Substitutions in a minibinder against a phage tail completion protein

The target is the tail completion protein of an unclassified Caudoviricetes virus, or possibly one domain of it.

Target sequence: MTPEEKRLELHATLVRLLGSSNVYHQPPENLALRFPAIIYERVDYDVEYADDRPYHSVRQWQVSVVSQEPTHPVVDKLMELPTANFKTRYVVSGMQHDVVTIYY

Starting binder sequence: NLKIIEKLIKLLSEYKDKEIIIDIVRALIKNLRKIEDKDDYIKYFRKTKKALKKIKNKKTRRIASFHLSFRLGSKSEEAAKMFVEYLESNR

Computed backbone of the complex, before any changes:
Amino acid sequence: MTPEEKRLELHATLVRLLGSSNVYHQPPENLALRFPAIIYERVDYDVEYADDRPYHSVRQWQVSVVSQEPTHPVVDKLMELPTANFKTRYVVSGMQHDVVTIYY
Amino acid sequence: NLKIIEKLIKLLSEYKDKEIIIDIVRALIKNLRKIEDKDDYIKYFRKTKKALKKIKNKKTRRIASFHLSFRLGSKSEEAAKMFVEYLESNR
């Protein structure tokens, strides 16, 4: 399975969990995003991998749920995924961000 | 360290290829995340933000801004505000 095919599989999973197509990988600035939204990006790029370490995970993703309302239900659904870890929650400019990491 | 960040910032102006620019931005994010001193972090985050505004290609500039703000939003309020501004920029 190619990296892009794997990403598209993740994307489809996130759409199913959110219950809408408001799932964005690297959203364009001029796109009118609709909320609640899931924004996601691969984050294992920020590691200079130690060549001596075994890797057990394929890829790490940051999956952020952005909503104008507190605690969107999709966060609980994301946490049911096998590798999901809740990282943090913050509110800025009236928007709640729930940050989850997953390996996919 | 901080010298690596300054060198990476300078490199952003020397390349036009989108993939090279985004790799430089990813390296900047990695180094910014390692800064433990709050004043140094704020200083170099702002230098990086300013350098991204100078990227001429609009599409590349937007993607770079997304990466910076999305990845550092959990580390600082300024990055989180940048991310919200990115999401709302097309109202």
């Amino acid at each position: 399975m190619t990296p892009e095919e794997k990403r598209l599989e993740l994307h489809a999973t996130l759409v199913r969990l959110l219950g809408s197509s408001n799932v964005y990988h690297q959203p364009p600035e001029n796109l009118a995003l609709r909320f609640p939204a899931i924004i996601y990006e691969r984050v294992d790029y920020d590691v200079e991998y130690a060549d001596d370490r075994p890797y057990h995970s394929v890829r790490q993703w940051q999956v952020s749920v952005v909503s104008q309302e507190p605690t969107h239900p999709v966060v609980d659904k994301l946490m049911e995924l096998p590798t999901a870890n809740f990282k943090t929650r913050y509110v800025v400019s009236g928007m709640q961000h729930d940050v989850v990491t997953i390996y996919y | 360290n901080l010298k690596i960040i300054e060198k990476l910032i300078k490199l952003l102006s020397e390349y036009k290829d989108k993939e090279i620019i985004i790799d430089i931005v990813r390296a900047l994010i990695k180094n910014l995340r390692k800064i433990e001193d709050k004043d140094d972090y704020i200083k170099y985050f702002r230098k990086t933000k300013k350098a991204l505004k100078k990227i001429k290609n609009k599409k590349t500039r937007r993607i770079a801004s997304f990466h910076l703000s999305f990845r550092l939003g959990s580390k600082s309020e300024e990055a989180a505000k940048m991310f919200v501004e990115y999401l709302e920029s097309n109202r």

Every structure and outcome here is a model's prediction, and none comes from an experiment.

We begin with Arg62Ser + His67Lys, in the binder's fourth helix, and predicted affinity rises sharply. Serine still touches the target's Glu29, as arginine did. Lysine keeps histidine's contact with target Glu41 and adds a salt bridge, helped by its more dependable positive charge. Meanwhile, binder Tyr86 gains contact with target Pro28 and a hydrogen bond to the Glu29 backbone. We cannot divide the credit between the substitutions. Both enter the template, the best design so far, on which each new step builds.

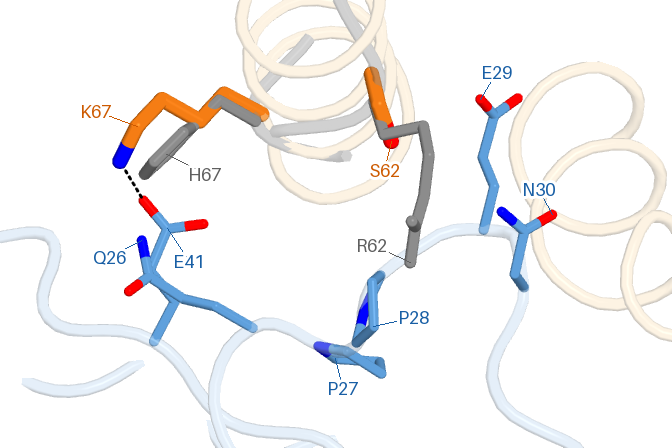
Arg62Ser + His67Lys near target Pro28, Glu29 and Glu41, with old side chains gray, new ones orange and target residues blue. Only one of the repeated predictions is pictured each time, with dashes for its possible hydrogen bonds; some don't hold up in repeat predictions, and the text doesn't count them.

With Ala80Gly, in the fifth helix, the binder is predicted to bind more tightly. Alanine rests against target Tyr90 and Val92, which glycine hardly reaches. Elsewhere, binder Ser62 gains a hydrogen bond to the backbone of target Glu29, while binder Ser74 loses touch with target Thr88. Removing a methyl group may let the binder settle differently. We keep the glycine.

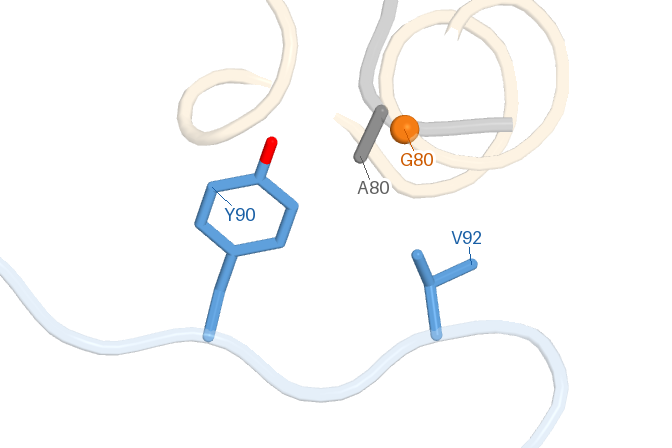
Ala80Gly beside target Tyr90 and Val92.

Next comes Arg71His, in the fourth helix, and the modelled interface deteriorates. Arginine touches the target's Val43, hydrogen-bonds to its Tyr45 and Gln62, and forms a salt bridge with its Asp46. Histidine keeps Val43 but trades those polar partners for a hydrogen bond to target Glu41. A shorter, mostly neutral side chain seems a poorer match for this acidic patch, so arginine stays.

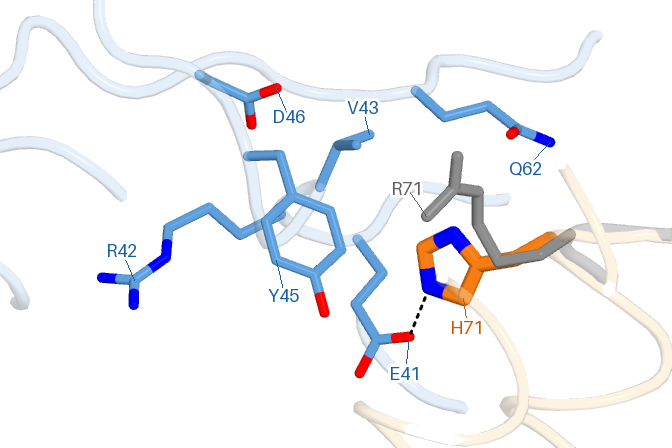
Arg71His among target Glu41, Val43, Tyr45, Asp46 and Gln62.

Arg26Glu, in the second helix, makes the design more likely to bind, by the model. The old arginine lies against target Tyr45, whereas glutamate finds no lasting partner. Binder Arg33 takes over at Tyr45, and binder Arg71 leaves the target's Asp46 and Gln62 for a salt bridge with its Glu41 and a hydrogen bond to its Arg42 backbone. The gain may come from this rearrangement of neighbours. Glu26 joins the template.

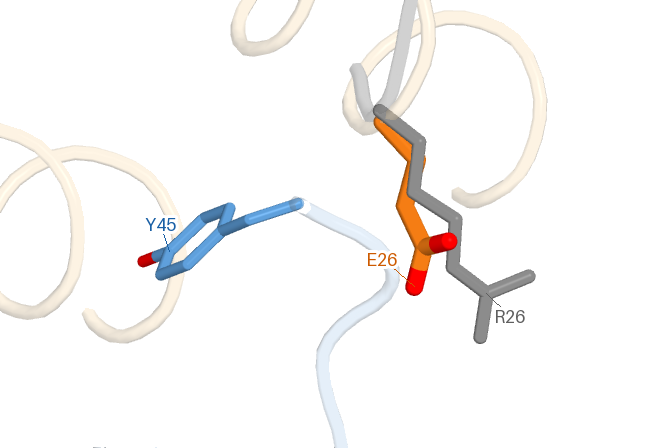
Arg26Glu beside target Tyr45.

The next step is Phe83Asn, in the fifth helix, and predicted affinity falls steeply. Phenylalanine sits against Ile39 and His97 on the target's strands. Asparagine loses Ile39 and only brushes target Tyr90 and His97. A small polar amide probably cannot replace a ring covering this partly hydrophobic surface. The template is unchanged.

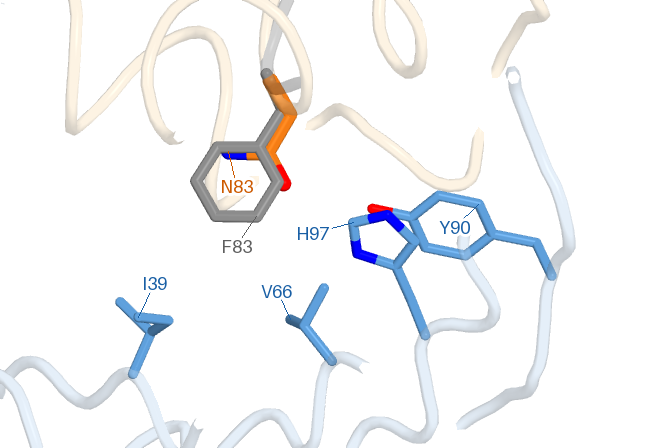
Phe83Asn with target Ile39, Val66, Tyr90 and His97.

Ser62Arg + Arg71His is predicted to bind much more weakly. Arg62 exchanges serine's hydrogen bond to target Glu29 for one to the backbone of target Pro28. His71 hydrogen-bonds to target Glu41 and Tyr45, but lacks arginine's salt bridge and backbone bond. Binder Tyr86 also loses part of its hold on the target loop. Histidine alone cost less on an earlier template, which suggests, without proving, that Arg62 adds to the damage. We keep neither.

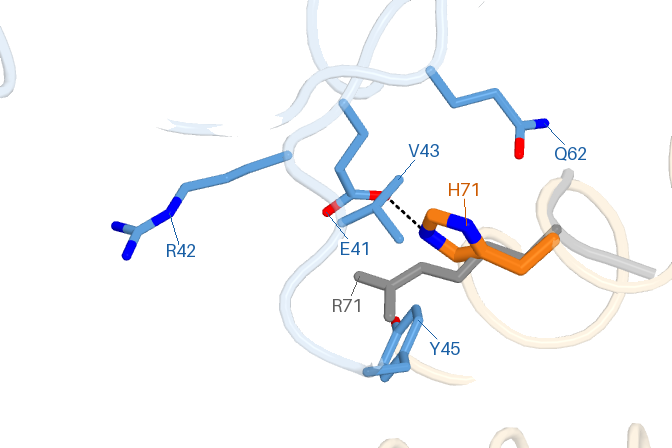
Arg71His, from this pair, near target Glu41, Arg42, Val43 and Tyr45.

Now take Glu88Met, in the fifth helix: the modelled interface improves. Glutamate only grazes target Met95, while methionine lies against target Phe35. A flexible, nonpolar side chain suits an aromatic ring, and it plausibly extends the hydrophobic contact that binder Leu87 makes there. Met88 is carried forward.

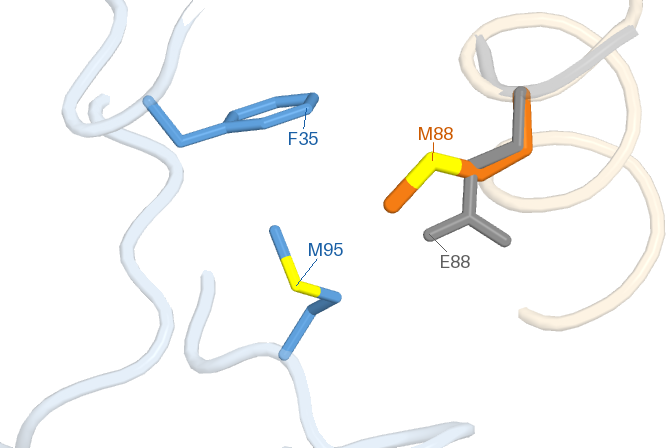
Glu88Met with target Phe35 and Met95.

With Phe66Tyr, in the fourth helix, predicted affinity falls. Both rings touch target Gln26, Pro27, Ile39 and Glu41, and tyrosine even adds a hydrogen bond to Glu41. However, binder Tyr86 loses its packing against Pro27. Perhaps accommodating the hydroxyl costs more than its bond repays, so we retain phenylalanine.

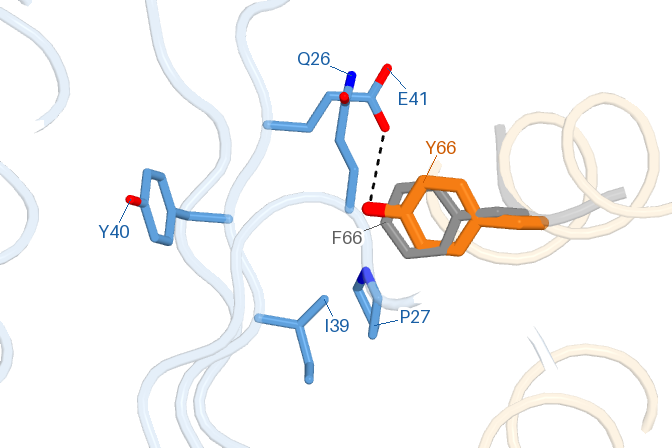
Phe66Tyr among target Gln26, Pro27, Ile39 and Glu41.

Phe70Leu + Arg71Trp leaves the design far less likely to bind, by the model. In the template, Phe70 lies across the target's Ile39, Tyr40, Glu41, Gln62 and Ser64, and Arg71 supplies a salt bridge beside it. The variant cannot be placed reliably, so its contacts are unknown. Losing the broad ring, exchanging charge for bulk, or both could be responsible. The pair is set aside.

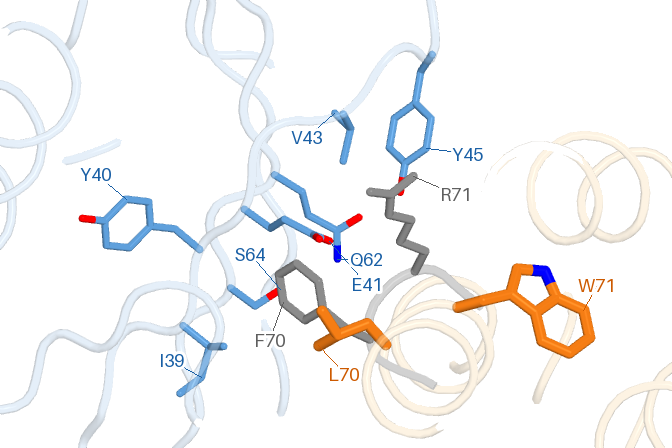
Phe70Leu + Arg71Trp laid onto the template's pose, near target Ile39, Glu41, Tyr45 and Gln62.

We return to position 83 with Phe83Tyr, and the modelled interface deteriorates badly. Tyrosine keeps the contact with target His97 but, like asparagine, loses target Ile39. Binder Val84 also shifts from target Met95 to Val92. Being aromatic is evidently insufficient, and both substitutions suggest that this site tolerates polar groups poorly. Phe83 remains.

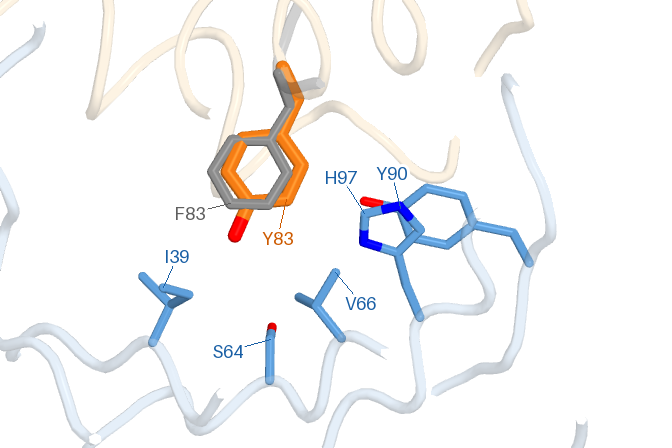
Phe83Tyr with target Ile39, Ser64, Val66 and His97.

After Lys34Ser, in the second helix, predicted affinity is essentially unchanged. Neither side chain makes a persistent contact with the target, which probably explains why length and charge matter little here. The template keeps its lysine.

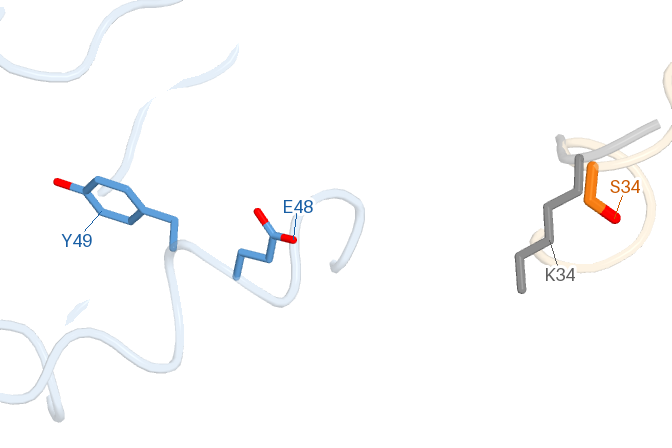
Lys34Ser shown with target Glu48 and Tyr49.

Tyr86Leu, in the fifth helix, is predicted to bind far more weakly. Tyrosine lies along the target loop from Pro27 to Glu29 and hydrogen-bonds to the backbone at both ends of that stretch. Leucine only skims Glu29, and binder Ser62 loses its hydrogen bond there too. The loop appears to reward a flat ring bearing a hydroxyl, and leucine offers neither feature. We keep tyrosine.

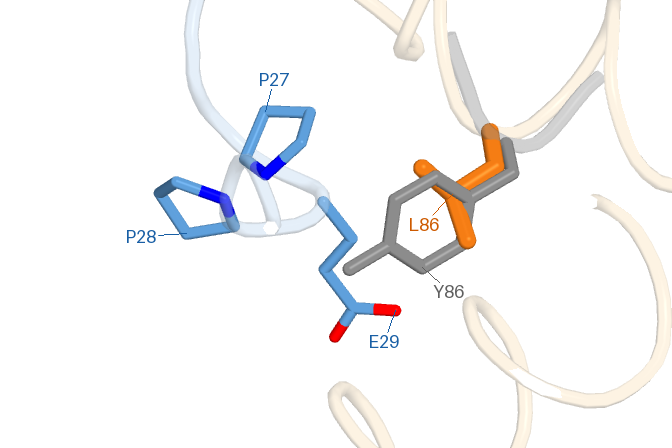
Tyr86Leu beside target Pro27, Pro28 and Glu29.

Ser74Gly, in the fourth helix, leaves the design about as likely to bind, by the model. Serine touches target Tyr90, while glycine scarcely reaches it or target Thr88. That small contact seems to contribute little. With nothing gained, serine stays.

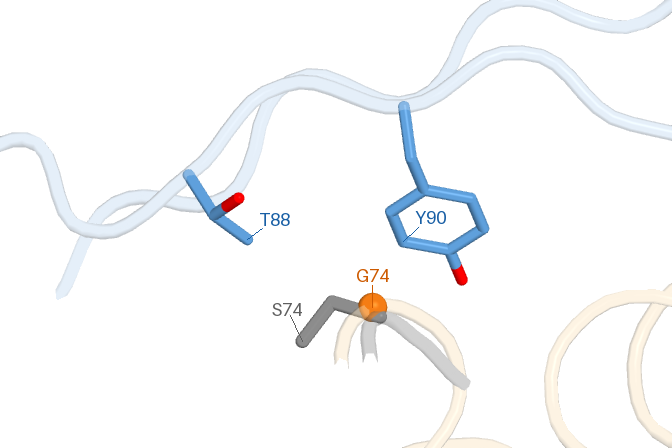
Ser74Gly near target Thr88 and Tyr90.

With Phe66Gln + Arg71Ile, predicted affinity falls a long way. A polar amide replaces the ring that meets target Pro27 and Ile39, and a nonpolar branch replaces a charge paired with target Glu41. Each looks like a chemical mismatch, but the model finds no dependable arrangement for the complex, and we cannot apportion the loss. Neither is adopted.

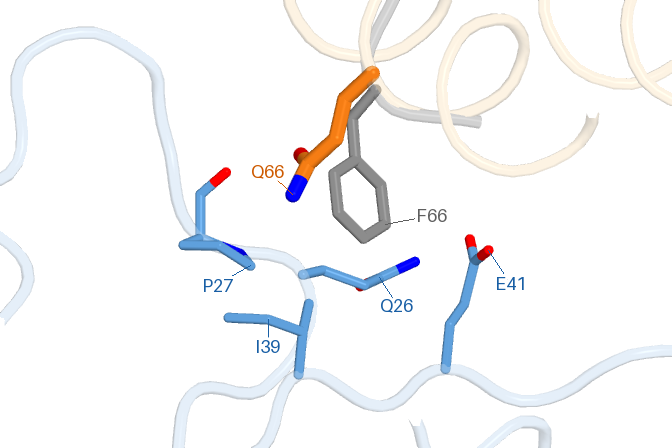
Phe66Gln, with the variant laid onto the template's pose, near target Gln26, Pro27, Ile39 and Glu41.

Then comes Ser62Val, which is predicted to bind more weakly. Valine still touches target Glu29, but has no hydroxyl to make serine's hydrogen bond. Arginine also lacked that bond, so it is a plausible reason to prefer serine, which we keep.

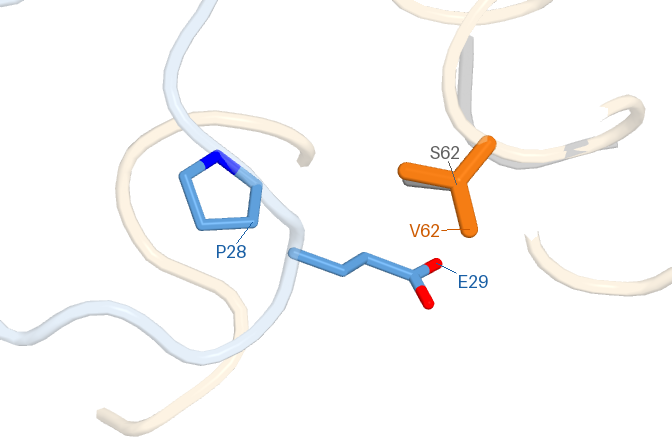
Ser62Val beside target Pro28 and Glu29.

With Phe66Leu, the modelled interface deteriorates. Leucine still meets Gln26 and Pro27 in the target loop, but misses Ile39 and Glu41 on the strand. Taken with the tyrosine result, this suggests that the site prefers a nonpolar ring large enough to span both. Phe66 stays.

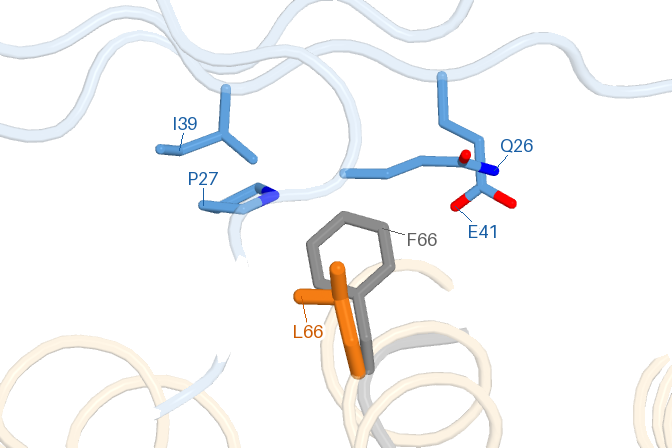
Phe66Leu among target Gln26, Pro27, Ile39 and Glu41.

The best design overall therefore carries Arg26Glu + Arg62Ser + His67Lys + Ala80Gly + Glu88Met. It is predicted to bind much more tightly than the starting binder, and its interface is modelled with confidence.

Final binder sequence: NLKIIEKLIKLLSEYKDKEIIIDIVEALIKNLRKIEDKDDYIKYFRKTKKALKKIKNKKTRSIASFKLSFRLGSKSEEAGKMFVEYLMSNR

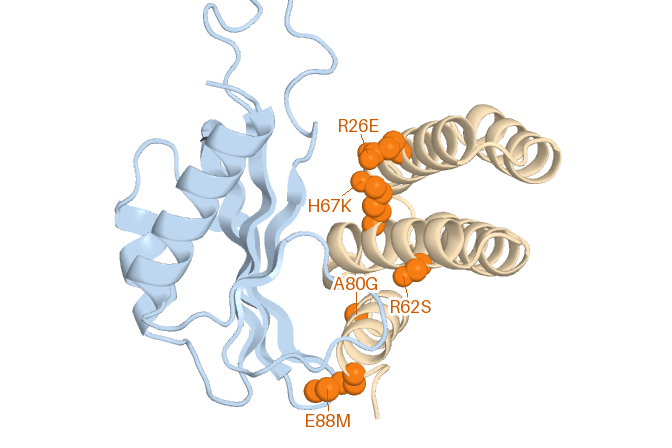
The whole final complex, with the target pale blue, the binder pale orange and side chains that differ from the start as orange spheres.

So what does this target want? The predictions favor a hydrophobic face on the binder's fourth and fifth helices, with Phe66, Phe70, Phe83 and Leu87 gathered around target Ile39, and Met88 reaching target Phe35. Single substitutions support the choices at 66, 83 and 88. The case for Phe70 rests on its contacts and a paired substitution, and that for Leu87 on contacts alone.

Around that face, they favor specific polar partners: binder Lys67 and Arg71 for target Glu41, and binder Ser62 and Tyr86 for the target loop around Glu29. Glycine is preferred to alanine at binder position 80, and glutamate to arginine at 26, apparently for indirect reasons, while 34 and 74 tolerate the substitutions tried. The predictions argue against adding polar groups at 66 or 83, replacing the rings at 66 or 86 with leucine, and giving up the hydroxyl at 62 or the long, positive side chain at 71.